# A minibinder for a carboxymuconolactone decarboxylase-like protein, change by change

The target, a carboxymuconolactone decarboxylase-like domain-containing protein from Actinomycetes: MTEDSFAHLRERGMRRMLEVTCADETTPAPPIEPRSVEDHAVTVVFGDLWCGEALSDRDRRLITLGVLGALGAERELPWHIKGALESGDLTPEQLREVTLQIAHYAGVPRGASMSAIIRETTGATSPDEKGGQR

The starting minibinder, 76 residues long: MTQQDMEDFLLDFTDSNIASLRRFYRATGDAAQVRAIARALVAIIRSDSAEINFDPEKLEAILTDFERRVEEVLAQ

Computed backbone of the complex, before any changes:
């Protein structure tokens, strides 16, 4: 492995990360320090793992959301929730069902926390606040 | 996470479980198993409540209403 090979992974990983999270491509990204935790995420997670063909993007989203939701990863969840919805890979109803799945497997507090993060990320109002059909 | 967020989720979670128990009862006719599942769900939610800072009176009201709705399913 050469340094040029890692540079390629960083470039591909940055593009992939922006695609997966549906981040605004016009906003400059902050510099990522070589060999940092962020560099590992960009190069290995986004530059390699998320570029694999054995799982679809949608399947990878479901696994990622399940793991992050069960761990209570409040910093990472908003990026992946936004990406899932804005890409069209998952609907709000499918995200609701993910929170129910997590509540049964990892506990009500984890499901409820993810549900709250979904509402905060999307700006959705409480059903009780608006009333009407869901 | 607010008290309202937790309340909304608990109502949604219990609504989902009522729908599931109704489908199960329609398929099996097994009232004893429906009651056993419902009691297990209530016990799990009460055990989880030690991890949440949620109003215990509101929690008990939600669980009591859930148990009443289970009996309504069985009465159909």
């Amino acid at each position: 492995m050469t340094e040029d090979s890692f540079a390629h992974l960083r470039e591909r990983g940055m593009r992939r990360m922006l695609e997966v999270t549906c981040a605004d491509e016009t906003t400059p990204a902050p510099p990522i320090e070589p060999r940092s935790v962020e560099d590992h995420a960009v190069t290995v997670v986004f530059g390699d793992l998320w570029c694999g063909e054995a799982l679809s993007d949608r399947d990878r989203r479901l696994i990622t959301l399940g793991v992050l939701g069960a761990l209570g990863a409040e910093r990472e969840l908003p990026w992946h929730i936004k990406g899932a919805l804005e890409s069209g890979d998952l609907t709000p109803e499918q995200l609701r069902e993910v929170t129910l799945q997590i509540a049964h497997y990892a506990g009500v507090p984890r499901g409820a926390s993810m549900s709250a993060i979904i509402r905060e990320t999307t700006g959705a109002t409480s059903p009780d606040e608006k009333g009407g059909q869901r | 996470m607010t008290q309202q967020d937790m309340e909304d989720f608990l109502l949604d979670f219990t609504d989902s479980n009522i729908a599931s128990l109704r489908r199960f009862y329609r398929a099996t006719g097994d009232a004893a198993q429906v009651r056993a599942i419902a009691r297990a769900l209530v016990a799990i939610i009460r055990s989880d409540s030690a991890e949440i800072n949620f109003d215990p009176e509101k929690l008990e009201a939600i669980l009591t209403d859930f148990e009443r709705r289970v009996e309504e399913v069985l009465a159909q």

The site is mostly helical. One target helix presents Arg96, Thr99, Leu100, Ala103 and His104, then the chain turns at Gly107 into a helical stretch carrying Val108, Pro109, Gly111, Ala112, Ser113, Ser115, Ala116 and Arg119. This makes a largely nonpolar surface, flanked by arginines.

The binder lays its first helix across the site, facing it with Met6, Phe9 and Phe13 and the polar Asp5, Asp8, Asp12 and Asn17. Its second helix meets the region of the turn through Asp48 and Ile52. All structures and binding effects here are computed, and none has been measured. Each round makes a change to the parent, the best design so far.

## Round 1: L11I

Consider L11I: predicted affinity stays about where it is in the parent. Binder position 11 is on the first helix, but neither leucine nor isoleucine keeps a steady hold on the target. Binder Met6 shifts from target Ala112 to Val108 with no evident benefit, and the parent stays.

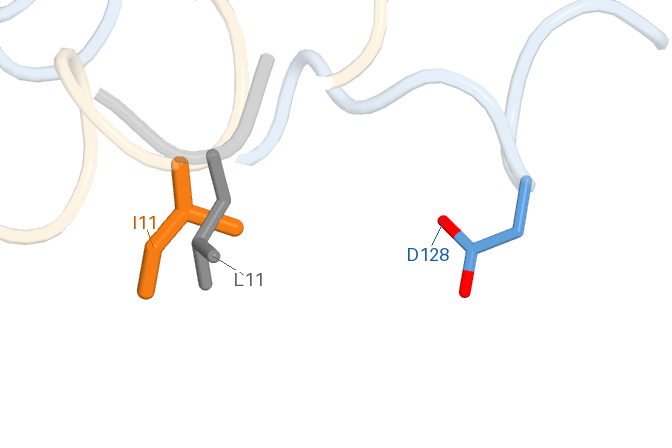
L11I with target Asp128, showing the old side chain in gray, the new one in orange and the target residue in blue. Here and below, any dashes link polar atoms that lie close in one sampled model; the text follows the consensus of the predictions, so the two can differ.

## Round 2: F13Q

Introduced into the parent, F13Q produces a large loss in predicted binding. Binder Phe13 rests against target Ala103, His104 and Val108. The glutamine variant cannot be placed reliably, so its contacts are unknown, but a flexible polar amide is probably a poor substitute for a ring covering this patch.

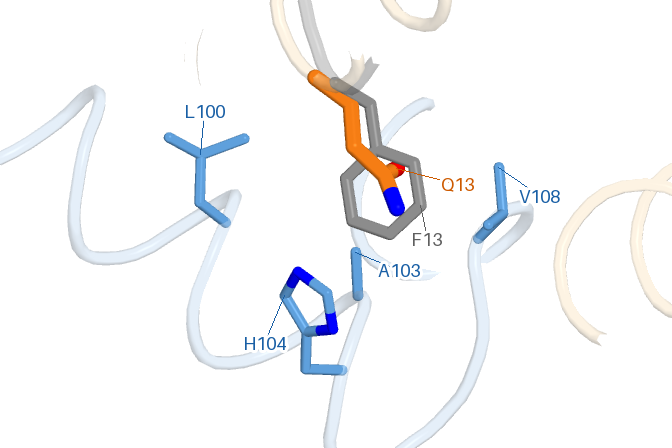
F13Q with target Leu100, Ala103, His104 and Val108.

## Round 3: L11H

Modelled binding for the L11H variant seems level with the parent, which is kept. Histidine, like leucine, finds no lasting partner on the target. With both an aliphatic and a polar replacement tolerated, position 11 appears to matter little to the interface.

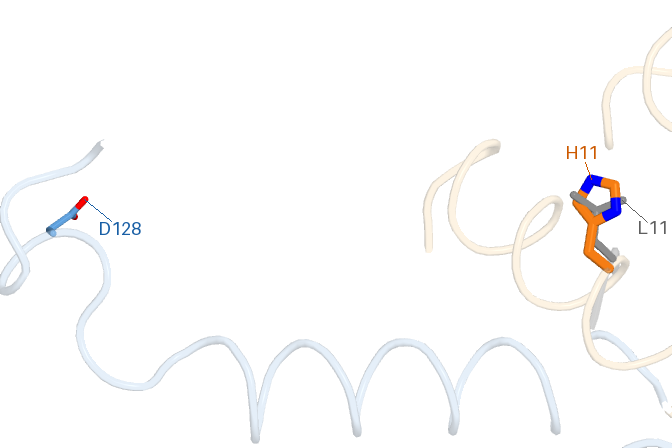
L11H with target Asp128.

## Round 4: F9V

With F9V, the prediction is a binder likely looser than the parent. Binder Phe9 sits between the two target helices, touching Thr99, Leu100, Ala103, Val108, Gly111, Ala112 and Ser115. The valine variant has no dependable pose. Valine is still hydrophobic, so the likely problem is that it is too short to fill this hollow.

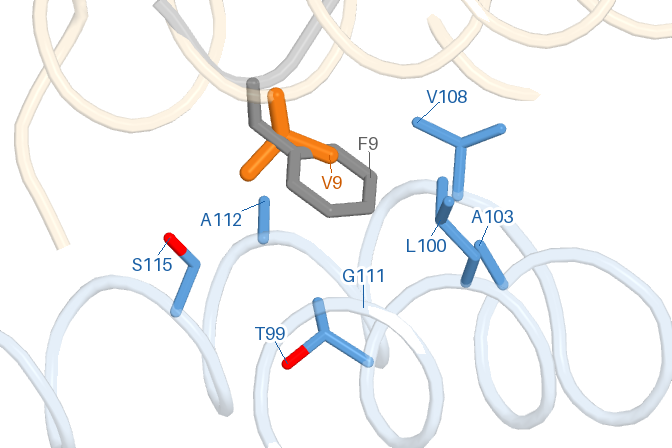
F9V with target residues including Leu100, Ala103, Val108 and Ala112.

## Round 5: M1Q

The M1Q substitution is roughly neutral for computed affinity. The binder's N-terminal methionine lies against target Ala112 and Ala116, whereas glutamine hydrogen-bonds to target Glu120. Elsewhere, binder Met6 moves from target Ala112 to Val108, and binder Ser16 meets target Leu100. The gains and losses may simply cancel, and the change is not kept.

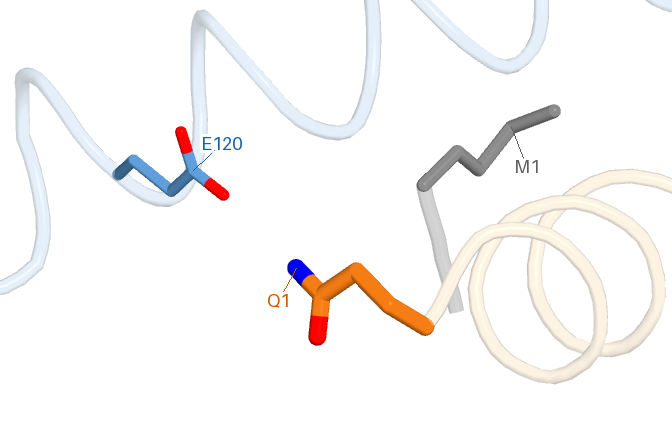
M1Q with target Glu120, the old binder laid onto the new pose.

## Round 6: D8T

Take D8T: predicted affinity is neither clearly raised nor lowered, and the parent stands. Binder Asp8 forms a salt bridge with target Arg119, which threonine only grazes. That ion pair seems dispensable, as is common when water competes for the charges.

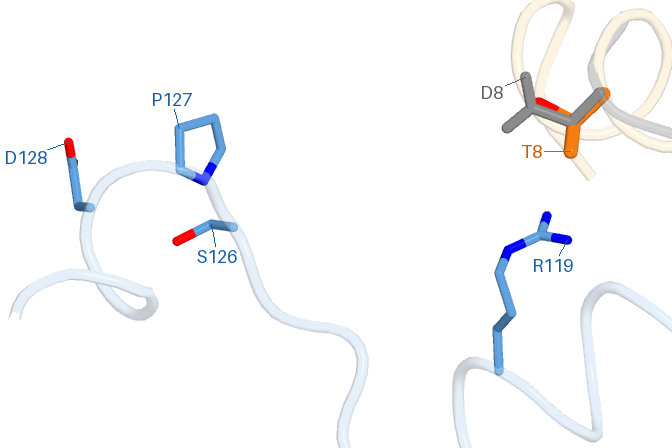
D8T with target Arg119, Ser126, Pro127 and Asp128.

## Round 7: F9L

Placed in the parent, F9L brings a loss in predicted binding. Where phenylalanine spans the hollow between target Leu100 and Ala112, leucine leaves the complex without a trustworthy arrangement. Since the larger aliphatic side chain also falls short, the hollow may need the breadth and flatness of a ring.

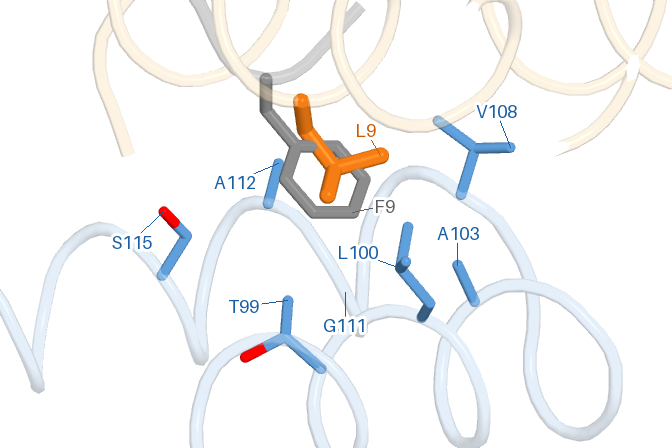
F9L with target residues including Thr99, Leu100, Gly111 and Ala112.

## Round 8: D48V

Computed binding for D48V looks far weaker than for the parent. Binder Asp48 nestles against target Gly107, Val108 and Pro109 and hydrogen-bonds to the Val108 backbone. A carboxylate suits the start of a helix, where backbone NH groups lack partners. Valine cannot accept such a bond, a plausible cause of the loss, though the variant's pose is too uncertain to confirm it.

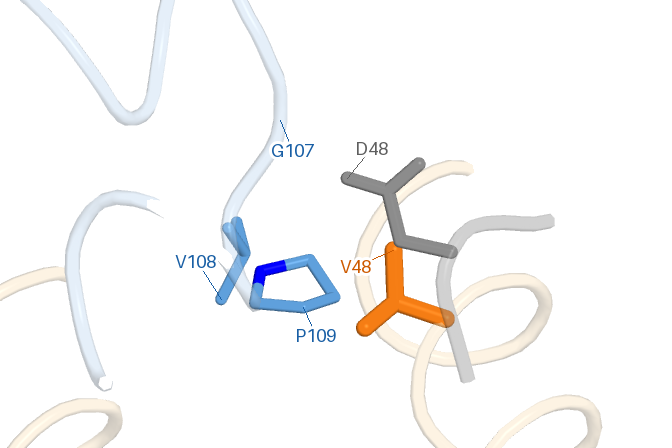
D48V with target Gly107, Val108 and Pro109.

## Round 9: I52V

The I52V substitution enhances predicted affinity and gives us a new parent. Both side chains lean on target Pro109 from the second helix. Meanwhile, binder Met6 trades target Ala112 for Val108, and binder Ser16 picks up target Leu100. The smaller valine may let the binder settle better, but the same shifts accompany the neutral M1Q, so the contacts alone do not explain the gain.

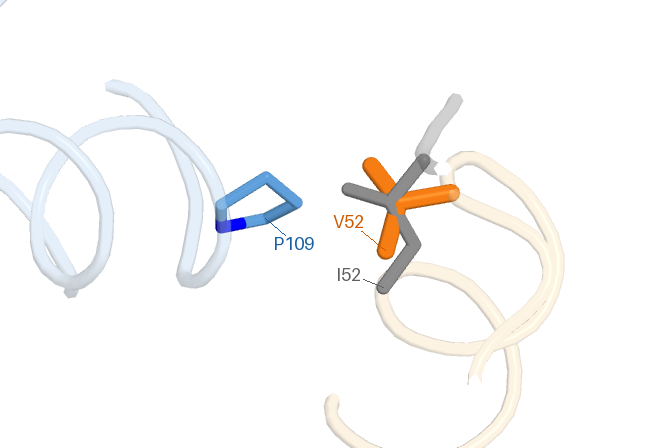
I52V with target Pro109.

## Round 10: D12E

Consider D12E, on the parent that now carries Val52: modelled affinity is about the same. Binder Asp12 makes a salt bridge with target Arg96, while the longer glutamate simply lies against that arginine. Again a particular ion pair appears to count for little, and aspartate stays.

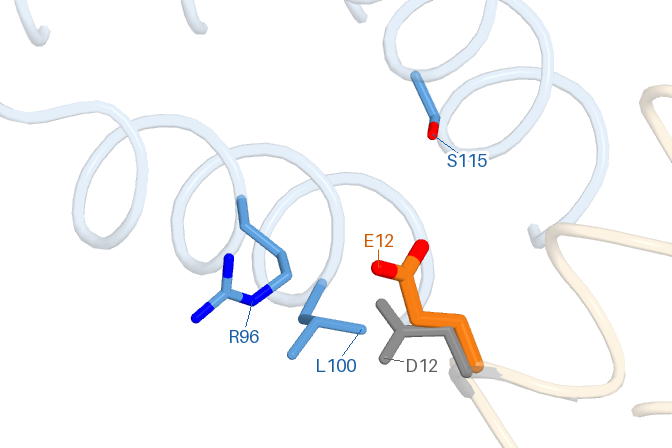
D12E with target Arg96, Leu100 and Ser115.

## Round 11: M6R

Introduced into the parent, M6R weakens predicted binding. Binder Met6 contacts target Val108, but arginine gives that up and merely brushes target Pro109. A charged group is presumably ill suited to this nonpolar surface, and an added contact between binder Met1 and target Ala116 does not compensate.

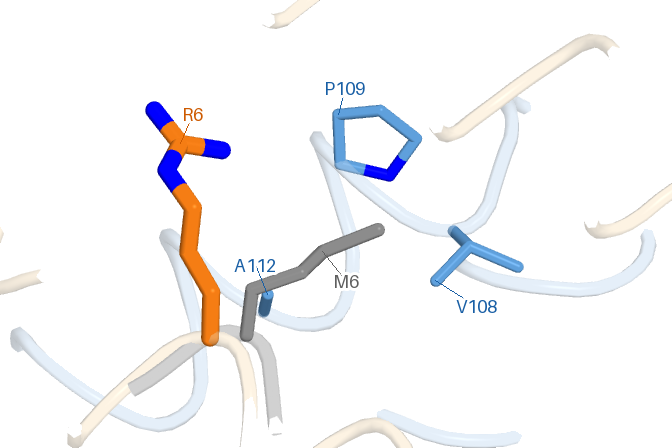
M6R with target Val108, Pro109 and Ala112.

## Round 12: M1W

Predicted binding strength for M1W seems lower than for the parent. In this parent, binder Met1 lies across target Pro109, Ala112 and Ser113, and tryptophan retains only Ser113. The rigid indole probably follows the surface less well than a flexible chain.

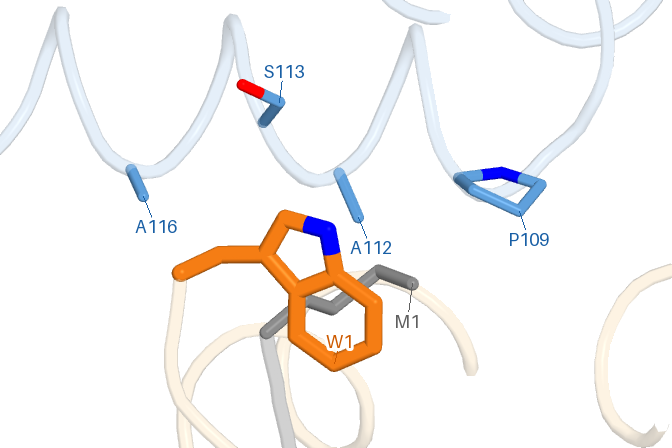
M1W with target Pro109, Ala112, Ser113 and Ala116.

## Round 13: F9S

F9S is expected to make the binder far looser than the parent. The ring that fills the hollow over target Ala103 and Gly111 is gone, and no convincing pose emerges. Serine fares worse than valine or leucine did, which suggests that both bulk and nonpolar character matter here.

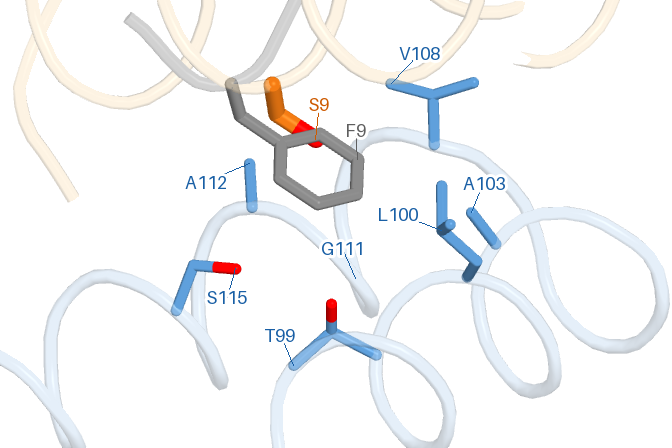
F9S with target residues including Ala103, Val108, Gly111 and Ser115.

## Round 14: E51L

The E51L substitution reduces computed affinity. Binder Glu51, on the second helix, only skims target Pro109, and leucine makes no persistent contact with the target. So small a difference in contacts does not account for the loss. Glutamate is retained.

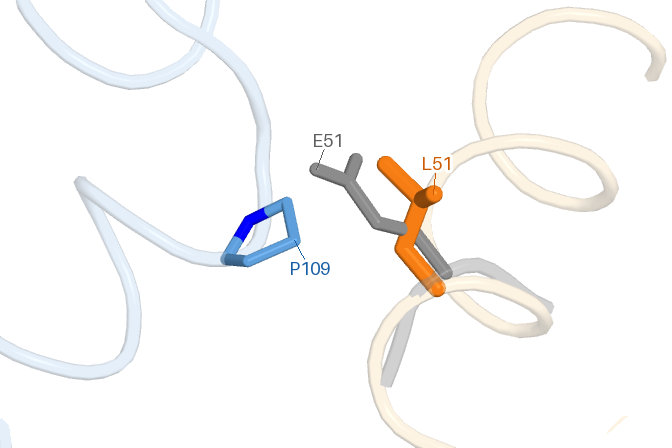
E51L with target Pro109.

## Round 15: M6Y

Now take M6Y: relative to the parent, predicted affinity is raised. Binder Met6 reaches only target Val108, whereas tyrosine covers Val108, Pro109 and Ala112. A broad ring seems to suit the nonpolar patch that arginine failed to engage. Tyr6 joins Val52 in the parent.

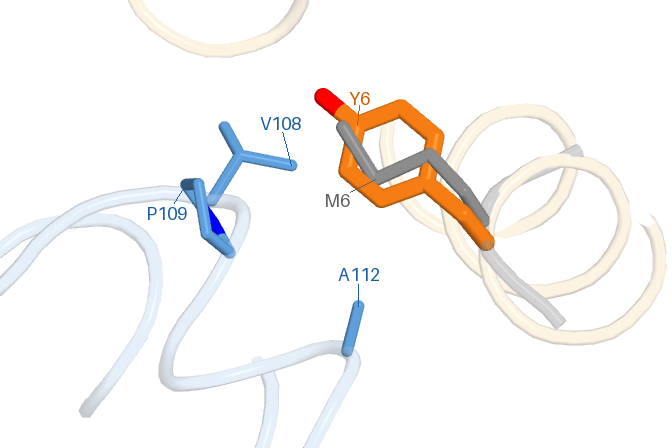
M6Y with target Val108, Pro109 and Ala112, the old binder laid onto the new pose.

## Round 16: I44K

Added to the parent, I44K produces a gain in predicted binding. Binder Ile44, on the second helix, has no stable contact with the target. Lysine reaches across to lie against target His104 and hydrogen-bond to the backbone of Ala103, and binder Asp48 regains its contact with target Gly107. A long chain tipped with a donor is plausibly what it takes to reach a carbonyl near the end of that target helix. Lys44 is carried forward.

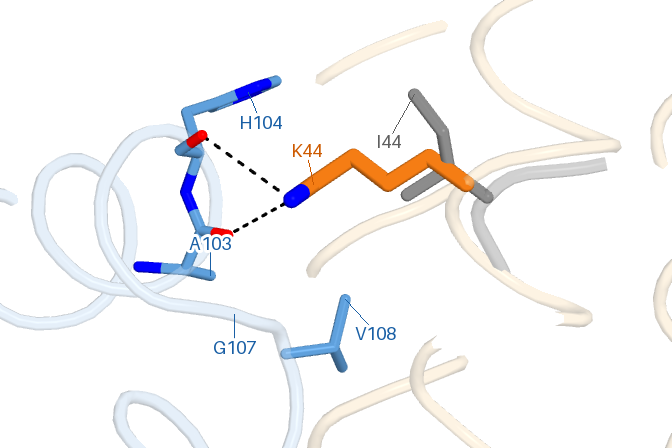
I44K with target Ala103, His104, Gly107 and Val108.

## Round 17: S16P

Modelled binding for S16P appears weaker than for the parent. Binder Ser16 sits against target Leu100, which proline scarcely reaches. Also lost are the salt bridge from binder Asp12 to target Arg96 and the hydrogen bond from binder Asn17 to target His104. Proline lacks a backbone NH and probably distorts the first helix, which would explain why its neighbours suffer.

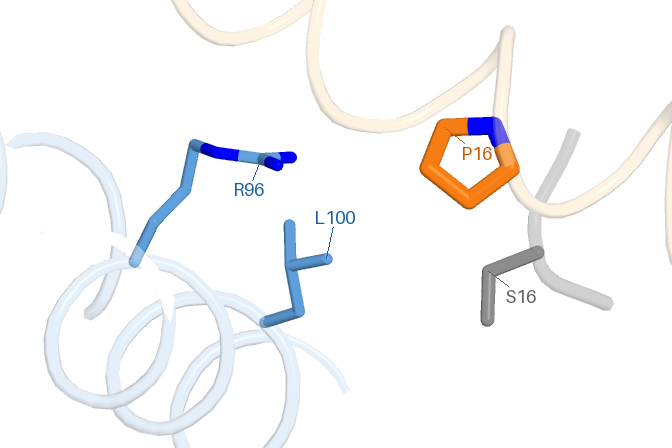
S16P with target Arg96 and Leu100.

## Round 18: L10T

For L10T, the prediction is a binder likely on par with the parent, so leucine stays. Either side chain at binder position 10 makes only glancing contact with target Val108. Binder Asp8 comes near the similarly charged target Glu129, at no apparent net cost.

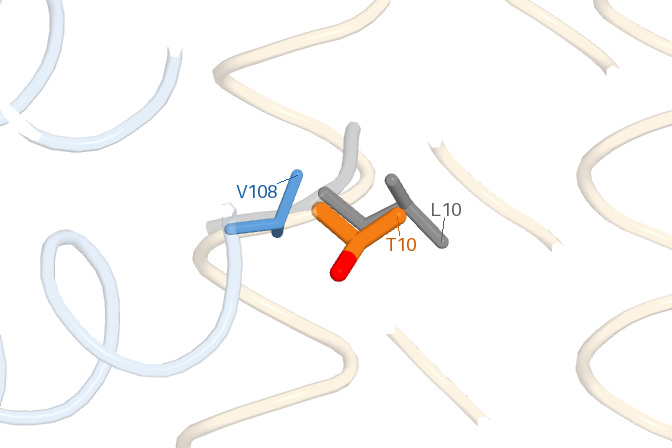
L10T with target Val108.

## Round 19: K44L

The K44L substitution lowers predicted affinity, and lysine is kept. Leucine loses both the hydrogen bond to the target Ala103 backbone and the contact with target His104. Neither leucine nor isoleucine engages the target from here, supporting the idea that lysine's reach and polar tip are what help.

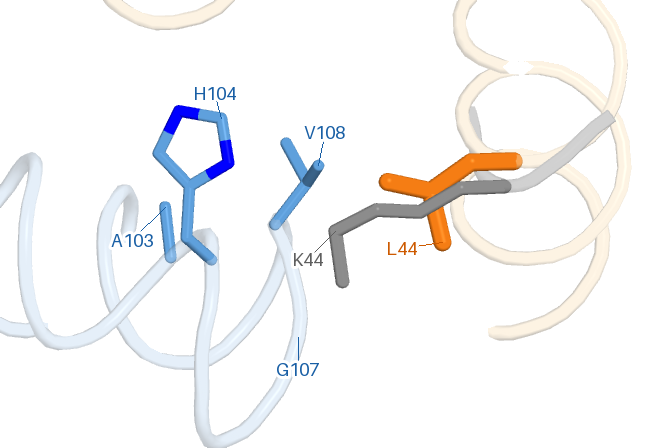
K44L with target Ala103, His104, Gly107 and Val108.

## The final design

The best design is I52V+M6Y+I44K: MTQQDYEDFLLDFTDSNIASLRRFYRATGDAAQVRAIARALVAKIRSDSAEVNFDPEKLEAILTDFERRVEEVLAQ

Its predicted binding is far better than that of the starting design, although the modelled interface carries only moderate confidence.

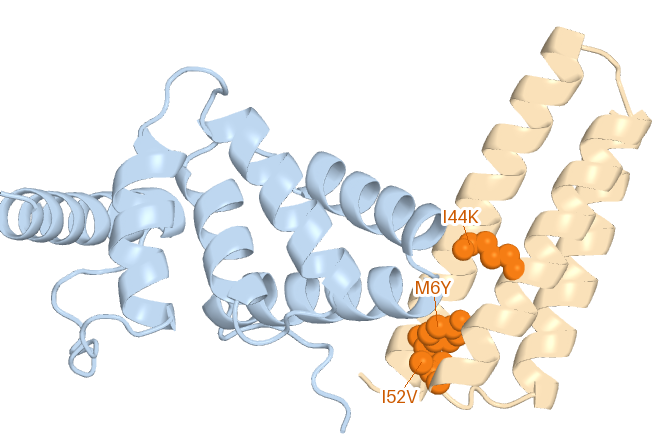
The final complex, with the target in pale blue, the binder in pale orange and the side chains that differ from the start as orange spheres.

## What this target wants from a binder

The predictions favor an aromatic face on the binder's first helix: Phe9 in the hollow between the target helices, Phe13 over target Ala103, His104 and Val108, and Tyr6 over target Val108, Pro109 and Ala112. From the second helix, they favor polar side chains that hydrogen-bond to the target backbone on either side of the turn, binder Lys44 to Ala103 and binder Asp48 to Val108. A compact valine at binder position 52 does better than isoleucine against target Pro109.

Binder positions 10 and 11 tolerate the replacements tried, and the salt bridges from positions 8 and 12 each appear expendable. The predictions argue against aliphatic or small polar residues at 9, glutamine at 13, arginine at 6, aliphatic residues at 44 or 48, and proline at 16 within the contact helix. Extra hydrophobicity at the rim is no shortcut either, since tryptophan at 1 and leucine at 51 both lower computed affinity.